Design review of a minibinder against ALG13

The target is the UDP-N-acetylglucosamine transferase subunit ALG13 from Bacillaceae, or possibly one domain of it: MIIQKEIEIMVQHIIRELIVEFGKCETEAKELIKKSGAVKSLMEDPIGFHESPYHWALSILTDADDLETLEKYLSQQ

The starting design is a 72-residue minibinder: MTEAERLEAAHRAVQRYFAIFDSGEWKRMTRADLEELRAQVEQLKSDMSGHPFIVFHADFLLTLIRLALERL

Backbone model:
């Protein structure tokens, strides 16, 4: 299995969620993912590939301390 | 129980906790219910401290529970 390719695919899905669902631009989405350590987590703990990109996006936003976006998420539920 | 089985069970628990927030069910929970949920997620995080995937998502869930408690 080519784990680098699997990570790239997951990262693209997470970027899409951050843009579409959470209103980030592509540059910001890439920086959020980079700072979060999500790639390292996927490399070290492959069970993370079984988690939805949507929940990855929420966890990444929490790691970035983006409470405003999280509060909007809770208000819209 | 093997470590792999522990990890799978923990992942299913994380998914159940996500669903409480995805569905809006947290709005129907009492303060006591949310405090119990917080205790469950804290216990899960402690039990799975060697698994960064679980810890990462547990921290997210703990933040959501805190925000939910502030809204009650």
């Amino acid at each position: 299995m080519i784990i680098q390719k699997e990570i790239e695919i997951m990262v693209q899905h997470i970027i899409r969620e951050l843009i579409v669902e959470f209103g980030k631009c592509e540059t910001e989405a890439k920086e959020l993912i980079k700072k979060s350590g999500a790639v390292k987590s996927l490399m070290e703990d492959p069970i993370g590939f079984h988690e939805s990109p949507y929940h990855w996006a929420l966890s990444i936003l929490t790691d970035a301390d983006d409470l405003e976006t999280l509060e909007k998420y809770l208000s819209q539920q | 129980m093997t470590e792999a089985e522990r990890l799978e069970a923990a992942h299913r628990a994380v998914q159940r906790y996500f669903a409480i927030f995805d569905s809006g069910e947290w709005k129907r929970m009492t303060r006591a219910d949310l405090e119990e949920l917080r205790a469950q997620v804290e216990q899960l995080k402690s039990d799975m401290s060697g698994h960064p995937f679980i810890v990462f998502h547990a921290d997210f869930l703990l933040t959501l529970i805190r925000l939910a408690l502030e809204r009650l």

The site is mostly helical. At one end, target I47, H50, E51 and W56 meet binder L7, H11 and F53. In the middle, target H55, L58, S59 and T62 face the binder's first and third helices. At the other end, target Y73, L74 and Q77 meet those helices and the loop carrying binder W26 and K27. All structures and binding effects described here are computed, not measured. Each candidate is compared with the baseline, the best design so far.

The first candidate carries H57F, in the third helix. All told, this variant is predicted to bind the target no differently. The histidine rests against target W56 and hydrogen-bonds to S59. Phenylalanine cannot make that bond, but its ring lies against target E51, H55, W56 and S59, so broader contact may offset the loss. The baseline keeps H57.

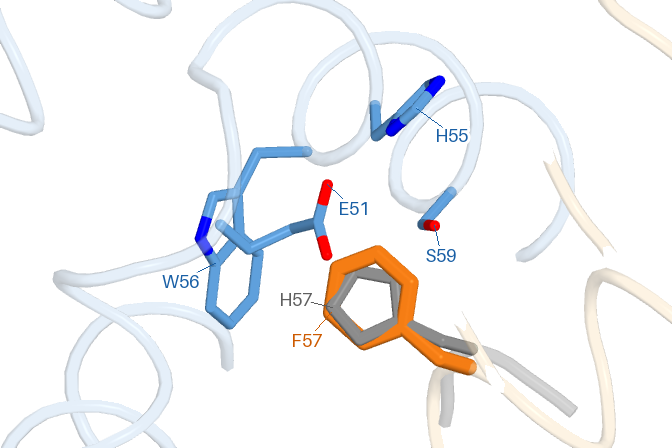
H57F with target E51, H55, W56 and S59, showing the old side chain in gray, the new one in orange and target residues in blue. These views use one predicted model apiece and draw its polar contacts as dashes; only those that persist from model to model count as bonds in the text.

Next door is F56Y, which for this binder is modelled as binding-neutral. Both rings touch target W56, S59 and D63. Tyrosine adds a hydrogen bond to D63 but gives up the nonpolar contact with target I60, apparently an even exchange. F56 stays.

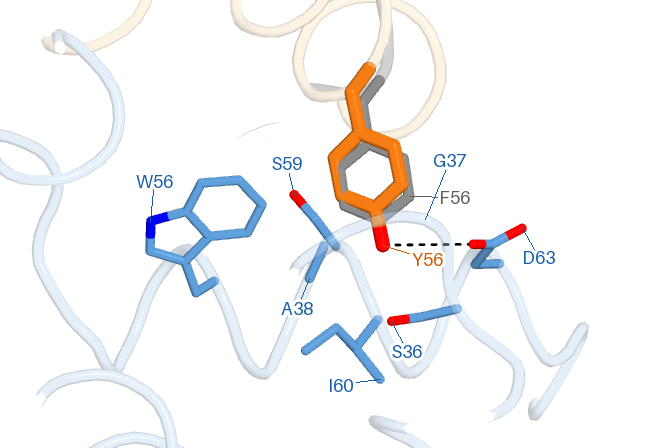
F56Y among target residues including W56, S59, I60 and D63.

In the first helix, E8V leaves the binder no better or worse at holding the target, according to the prediction. Glutamate only grazes target I47, and the short, nonpolar valine does the same. The mutation is not kept.

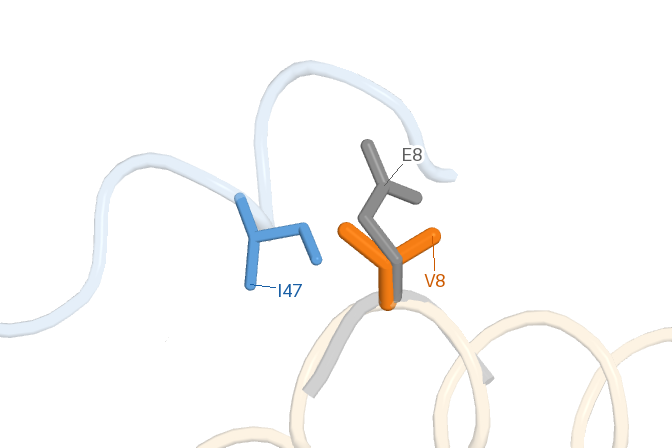
E8V beside target I47.

The next candidate has W26F, in the loop after the first helix. All told, it is predicted to bind the target far more strongly. Tryptophan leans on target L74, whereas phenylalanine meets both L74 and Q77, and binder H57 also settles against target S59. The smaller ring may fit this end of the site better, though the contact changes are modest for so large a gain. This candidate becomes the baseline.

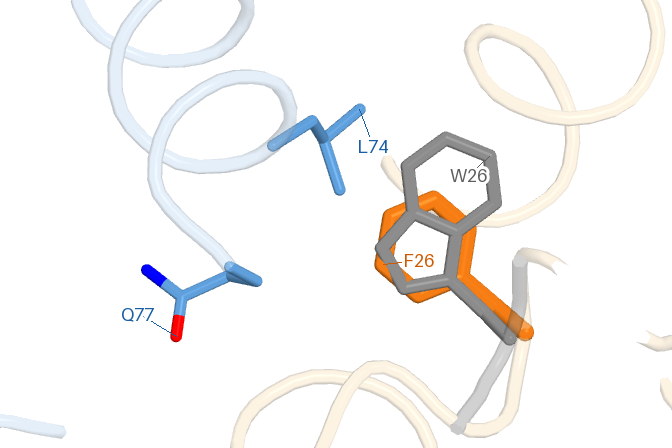
W26F with target L74 and Q77.

At the same position, F26I is predicted to hinder binding severely. Isoleucine loses target Q77 and only brushes L74. Binder L67 also parts from L74, D22 loses its backbone hydrogen bond with target Y73, and R71 loses a salt bridge with target E71, although new contacts form with target S75. Being nonpolar is evidently not enough, and a side chain branched near the backbone probably lacks the ring's reach and flat face. F26 stays.

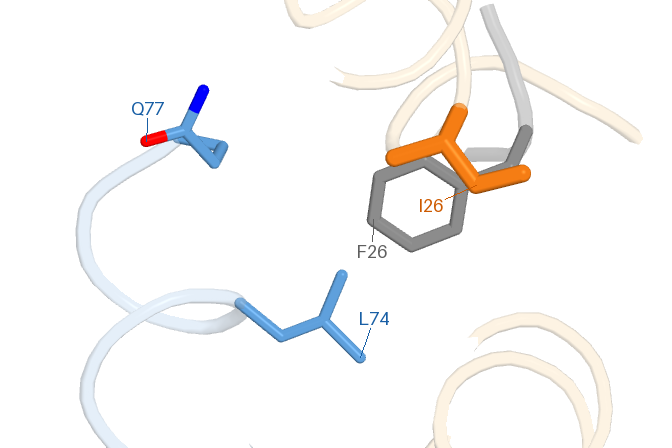
F26I with target L74 and Q77.

In the third helix, F60G makes the binder far better at holding the target, according to the prediction. Phenylalanine lies against target L58, S59 and T62, while glycine scarcely reaches T62. With the ring gone, binder F18 gains target L58 and loses E51, and binder L64 gains target T62 and loses L74. A plausible reading is that the bulky ring, despite its contacts, keeps neighboring side chains from seating well. G60 joins F26 in the baseline.

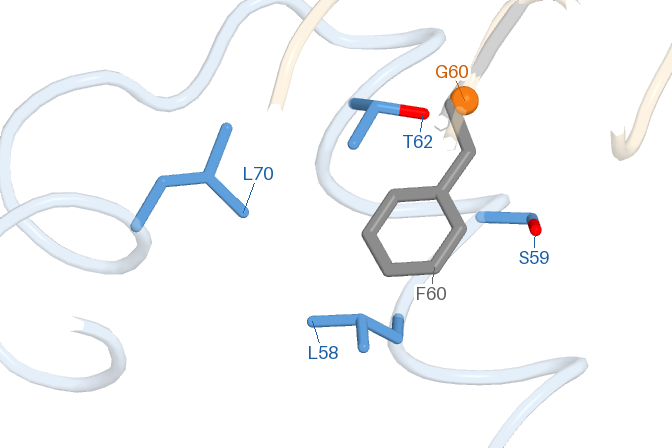
F60G facing target L58, S59, T62 and L70.

Near the binder's C-terminus comes R71M. Overall, this variant is expected to bind much as the baseline does. Methionine keeps the contact with target L74 but cannot reproduce arginine's hydrogen bond to S75, which suggests that the bond adds little. R71 is retained.

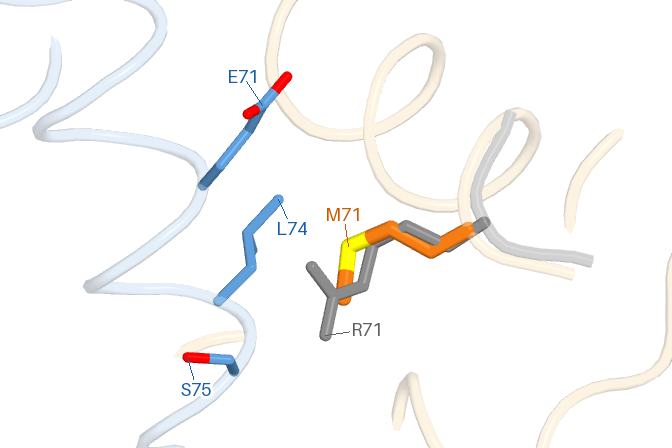
R71M near target E71, L74 and S75.

For this binder, G60A is computed to be binding-neutral. The added methyl group touches target S59 and T62, where glycine makes almost no contact. Alanine generally suits a helix better than glycine, but no benefit shows here, and the position seems mainly to need something small. The baseline keeps G60.

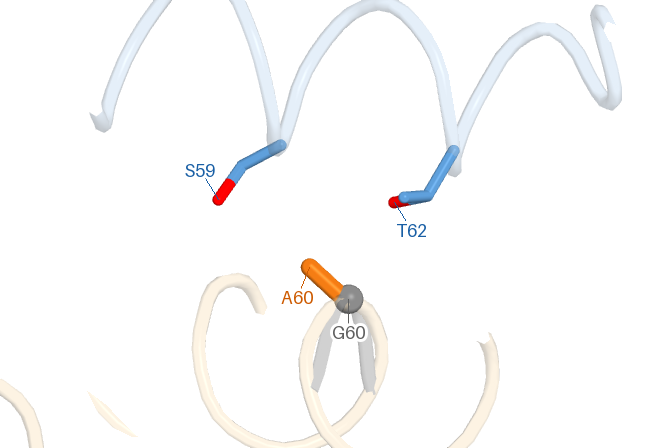
G60A facing target S59 and T62.

Back in the first helix, E8M makes no difference to the predicted hold on the target. Methionine is longer and more flexible than valine, yet like the original glutamate it only skims target I47. E8 remains.

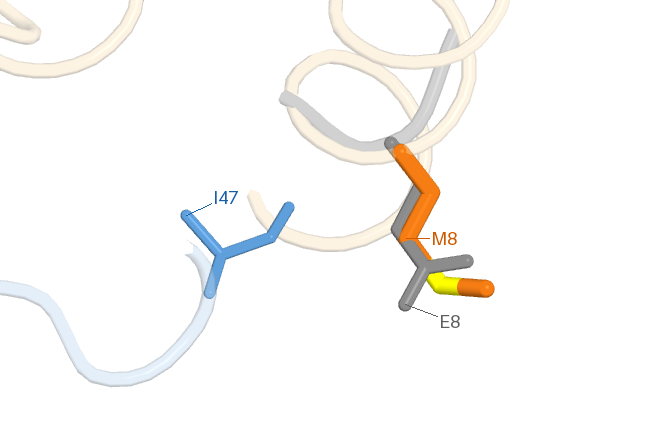
E8M beside target I47.

The next mutation is A32E, in the second helix. All told, the variant's modelled binding is about the same. Neither alanine nor glutamate makes lasting contact with the target, so the added charge presumably faces solvent. It is not carried forward.

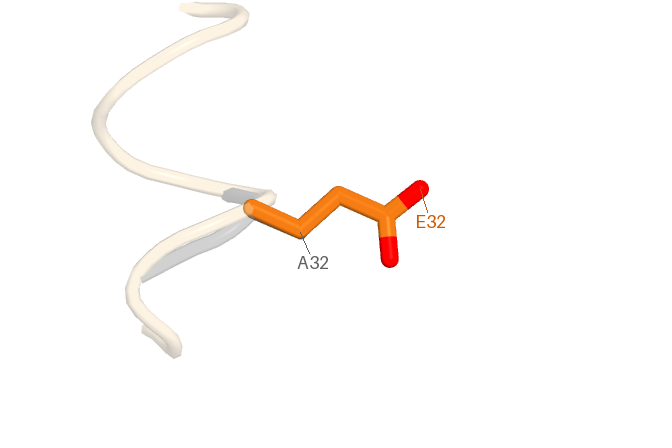
A32E, with no target residue close enough to be drawn.

R16E, in the first helix, is predicted to be neutral for binding. It reverses a charge, but both side chains stay clear of the target, leaving no direct interaction to gain or lose. The baseline keeps R16.

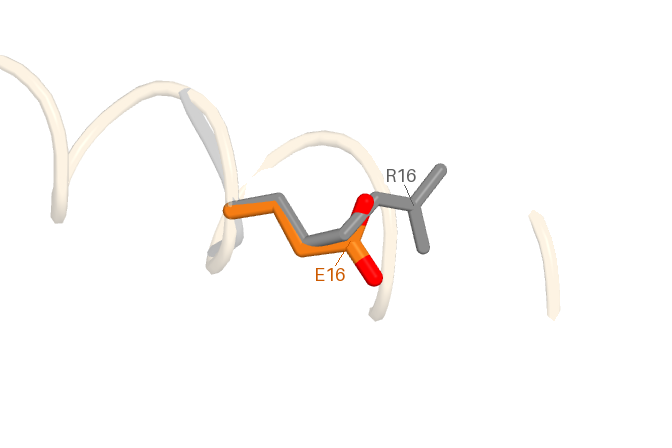
R16E, with no target residue near enough to appear.

According to the prediction, H57L leaves the binder holding the target about as well as before. The histidine's contact with target W56 and its hydrogen bond to S59 give way to glancing contacts with target E51 and S59. Together with H57F, this suggests that the hydrogen bond is dispensable. H57 stays.

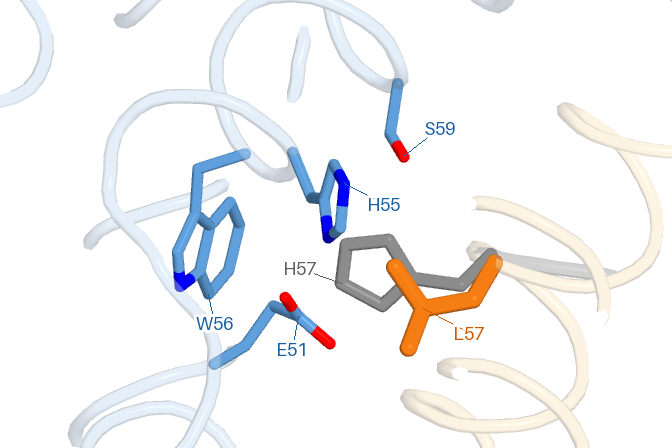
H57L among target E51, H55, W56 and S59.

Farther along the third helix is L67F. On balance, this variant is computed to bind no differently. The binder's leucine already sits against the target's own L67, L70 and L74. Phenylalanine keeps these and adds target E71, while binder F21 loses target Y73. Either side chain appears to cover this leucine patch adequately, and the baseline is unchanged.

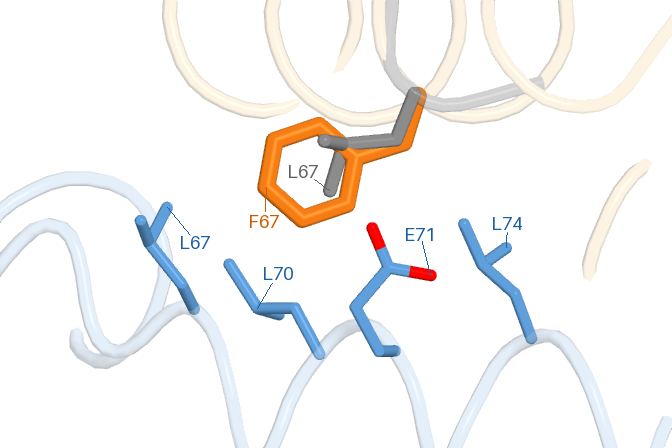
Binder L67F with target L67, L70, E71 and L74.

For this binder, T63Q in the third helix is expected neither to help nor to hinder binding. Glutamine preserves the contact with target T62 and reaches target D65 with a hydrogen bond. Such bonds compete with water and restrain a flexible side chain, which may cancel the benefit. T63 is retained.

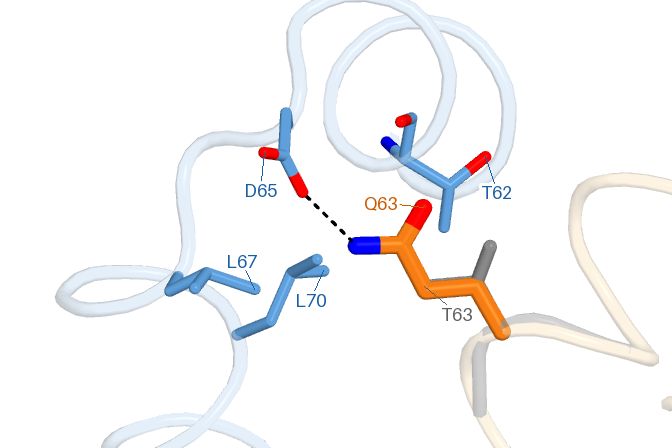
T63Q near target T62, D65, L67 and L70.

At the same position, T63S makes the binder no better or worse at holding the target in the prediction. Serine lacks threonine's methyl group but still touches target T62, so the methyl seems to matter little. The baseline again keeps T63.

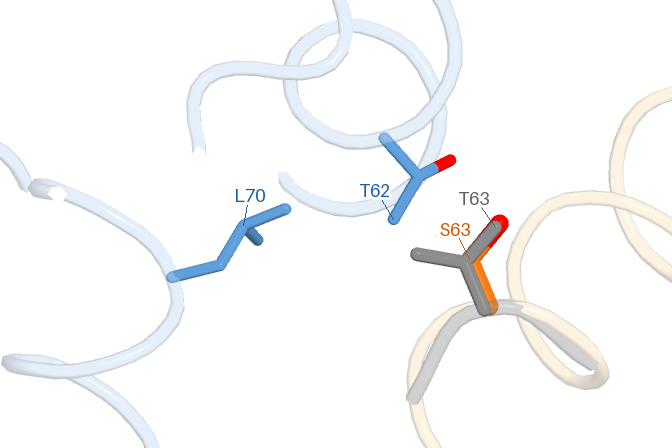
T63S near target T62 and L70.

The next candidate carries E8W. All told, its predicted binding matches the baseline's. Tryptophan lies against target I47 and H50, where glutamate hardly reaches I47. The contacts do not explain why this extra coverage brings no gain. E8 stays.

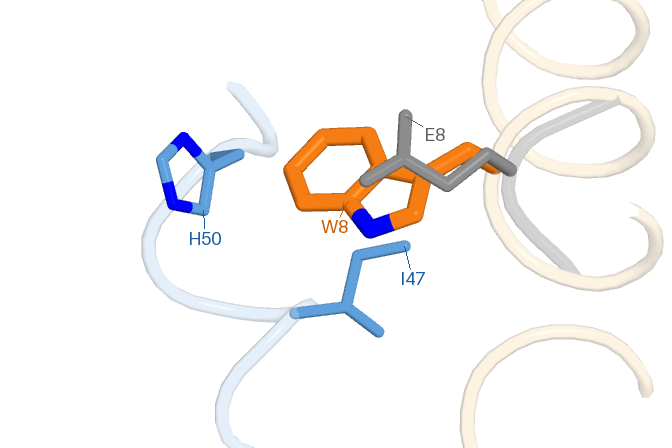
E8W beside target I47 and H50.

A68L, in the third helix, is modelled as binding-neutral. Leucine turns alanine's faint contact with target L74 into a full one. However, binder R71 loses L74, F21 loses target Y73, and K27 loses its hydrogen bond to the backbone of target S75. The larger side chain may simply displace its neighbors, and it is not kept.

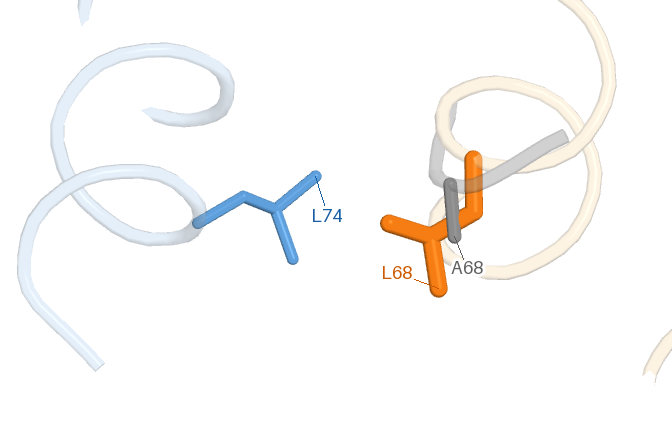
A68L next to target L74.

Early in the third helix, F53Y leaves the hold on the target about the same, according to the prediction. Tyrosine keeps contact with target D45, I47, G48 and E51 but loses W56, and it adds a hydrogen bond to E51 and a backbone hydrogen bond with D45. Binder H11 meanwhile loses its own bond to E51, so that glutamate seems merely to change partners. F53 stays.

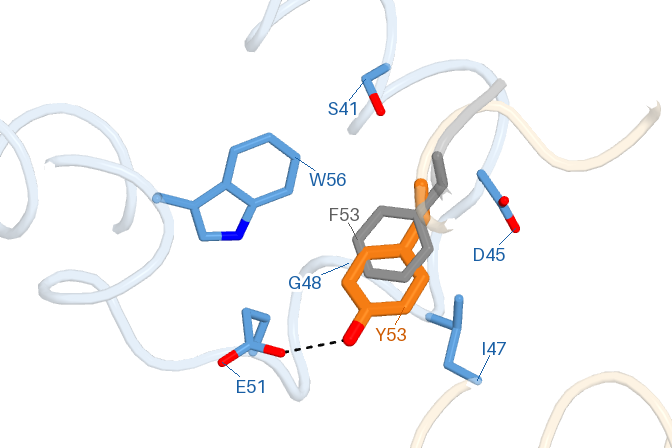
F53Y among target S41, D45, I47, G48, E51 and W56.

The best design overall carries W26F and F60G, has a confidently modelled interface, and is predicted to bind far better than the start: MTEAERLEAAHRAVQRYFAIFDSGEFKRMTRADLEELRAQVEQLKSDMSGHPFIVFHADGLLTLIRLALERL

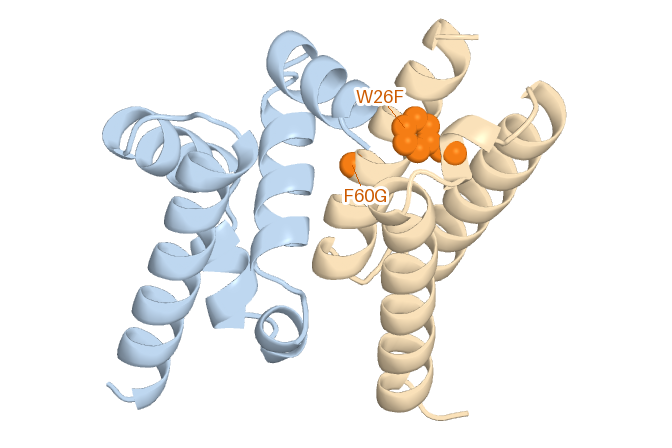
The whole final complex, with the target in pale blue, the binder in pale orange and the changes W26F and F60G as orange spheres.

The predictions favor a largely nonpolar face spanning the site. Binder L7, H11 and F53 cover the region around target I47 and E51, while binder F56 and H57 sit on target W56 and S59. Binder F18 and L64 share target L58, and binder F21, F26, L67 and R71 gather around target L74. Hydrogen bonds join binder H11 to target E51, D22 to target H55, and K27 to the target's C-terminal backbone. Many of these positions are never mutated here, so their importance is inferred from contacts alone.

The clearest predicted preferences concern size and shape. Binder position 26 favors phenylalanine against target L74 and Q77, with both tryptophan and isoleucine best avoided. Position 60 favors glycine or alanine opposite target S59 and T62, where phenylalanine appears to be too bulky. Elsewhere, extra hydrogen bonds from binder positions 53, 56 and 63, larger nonpolar side chains at 8, 67 and 68, and charge changes away from the interface are tolerated but bring no predicted gain.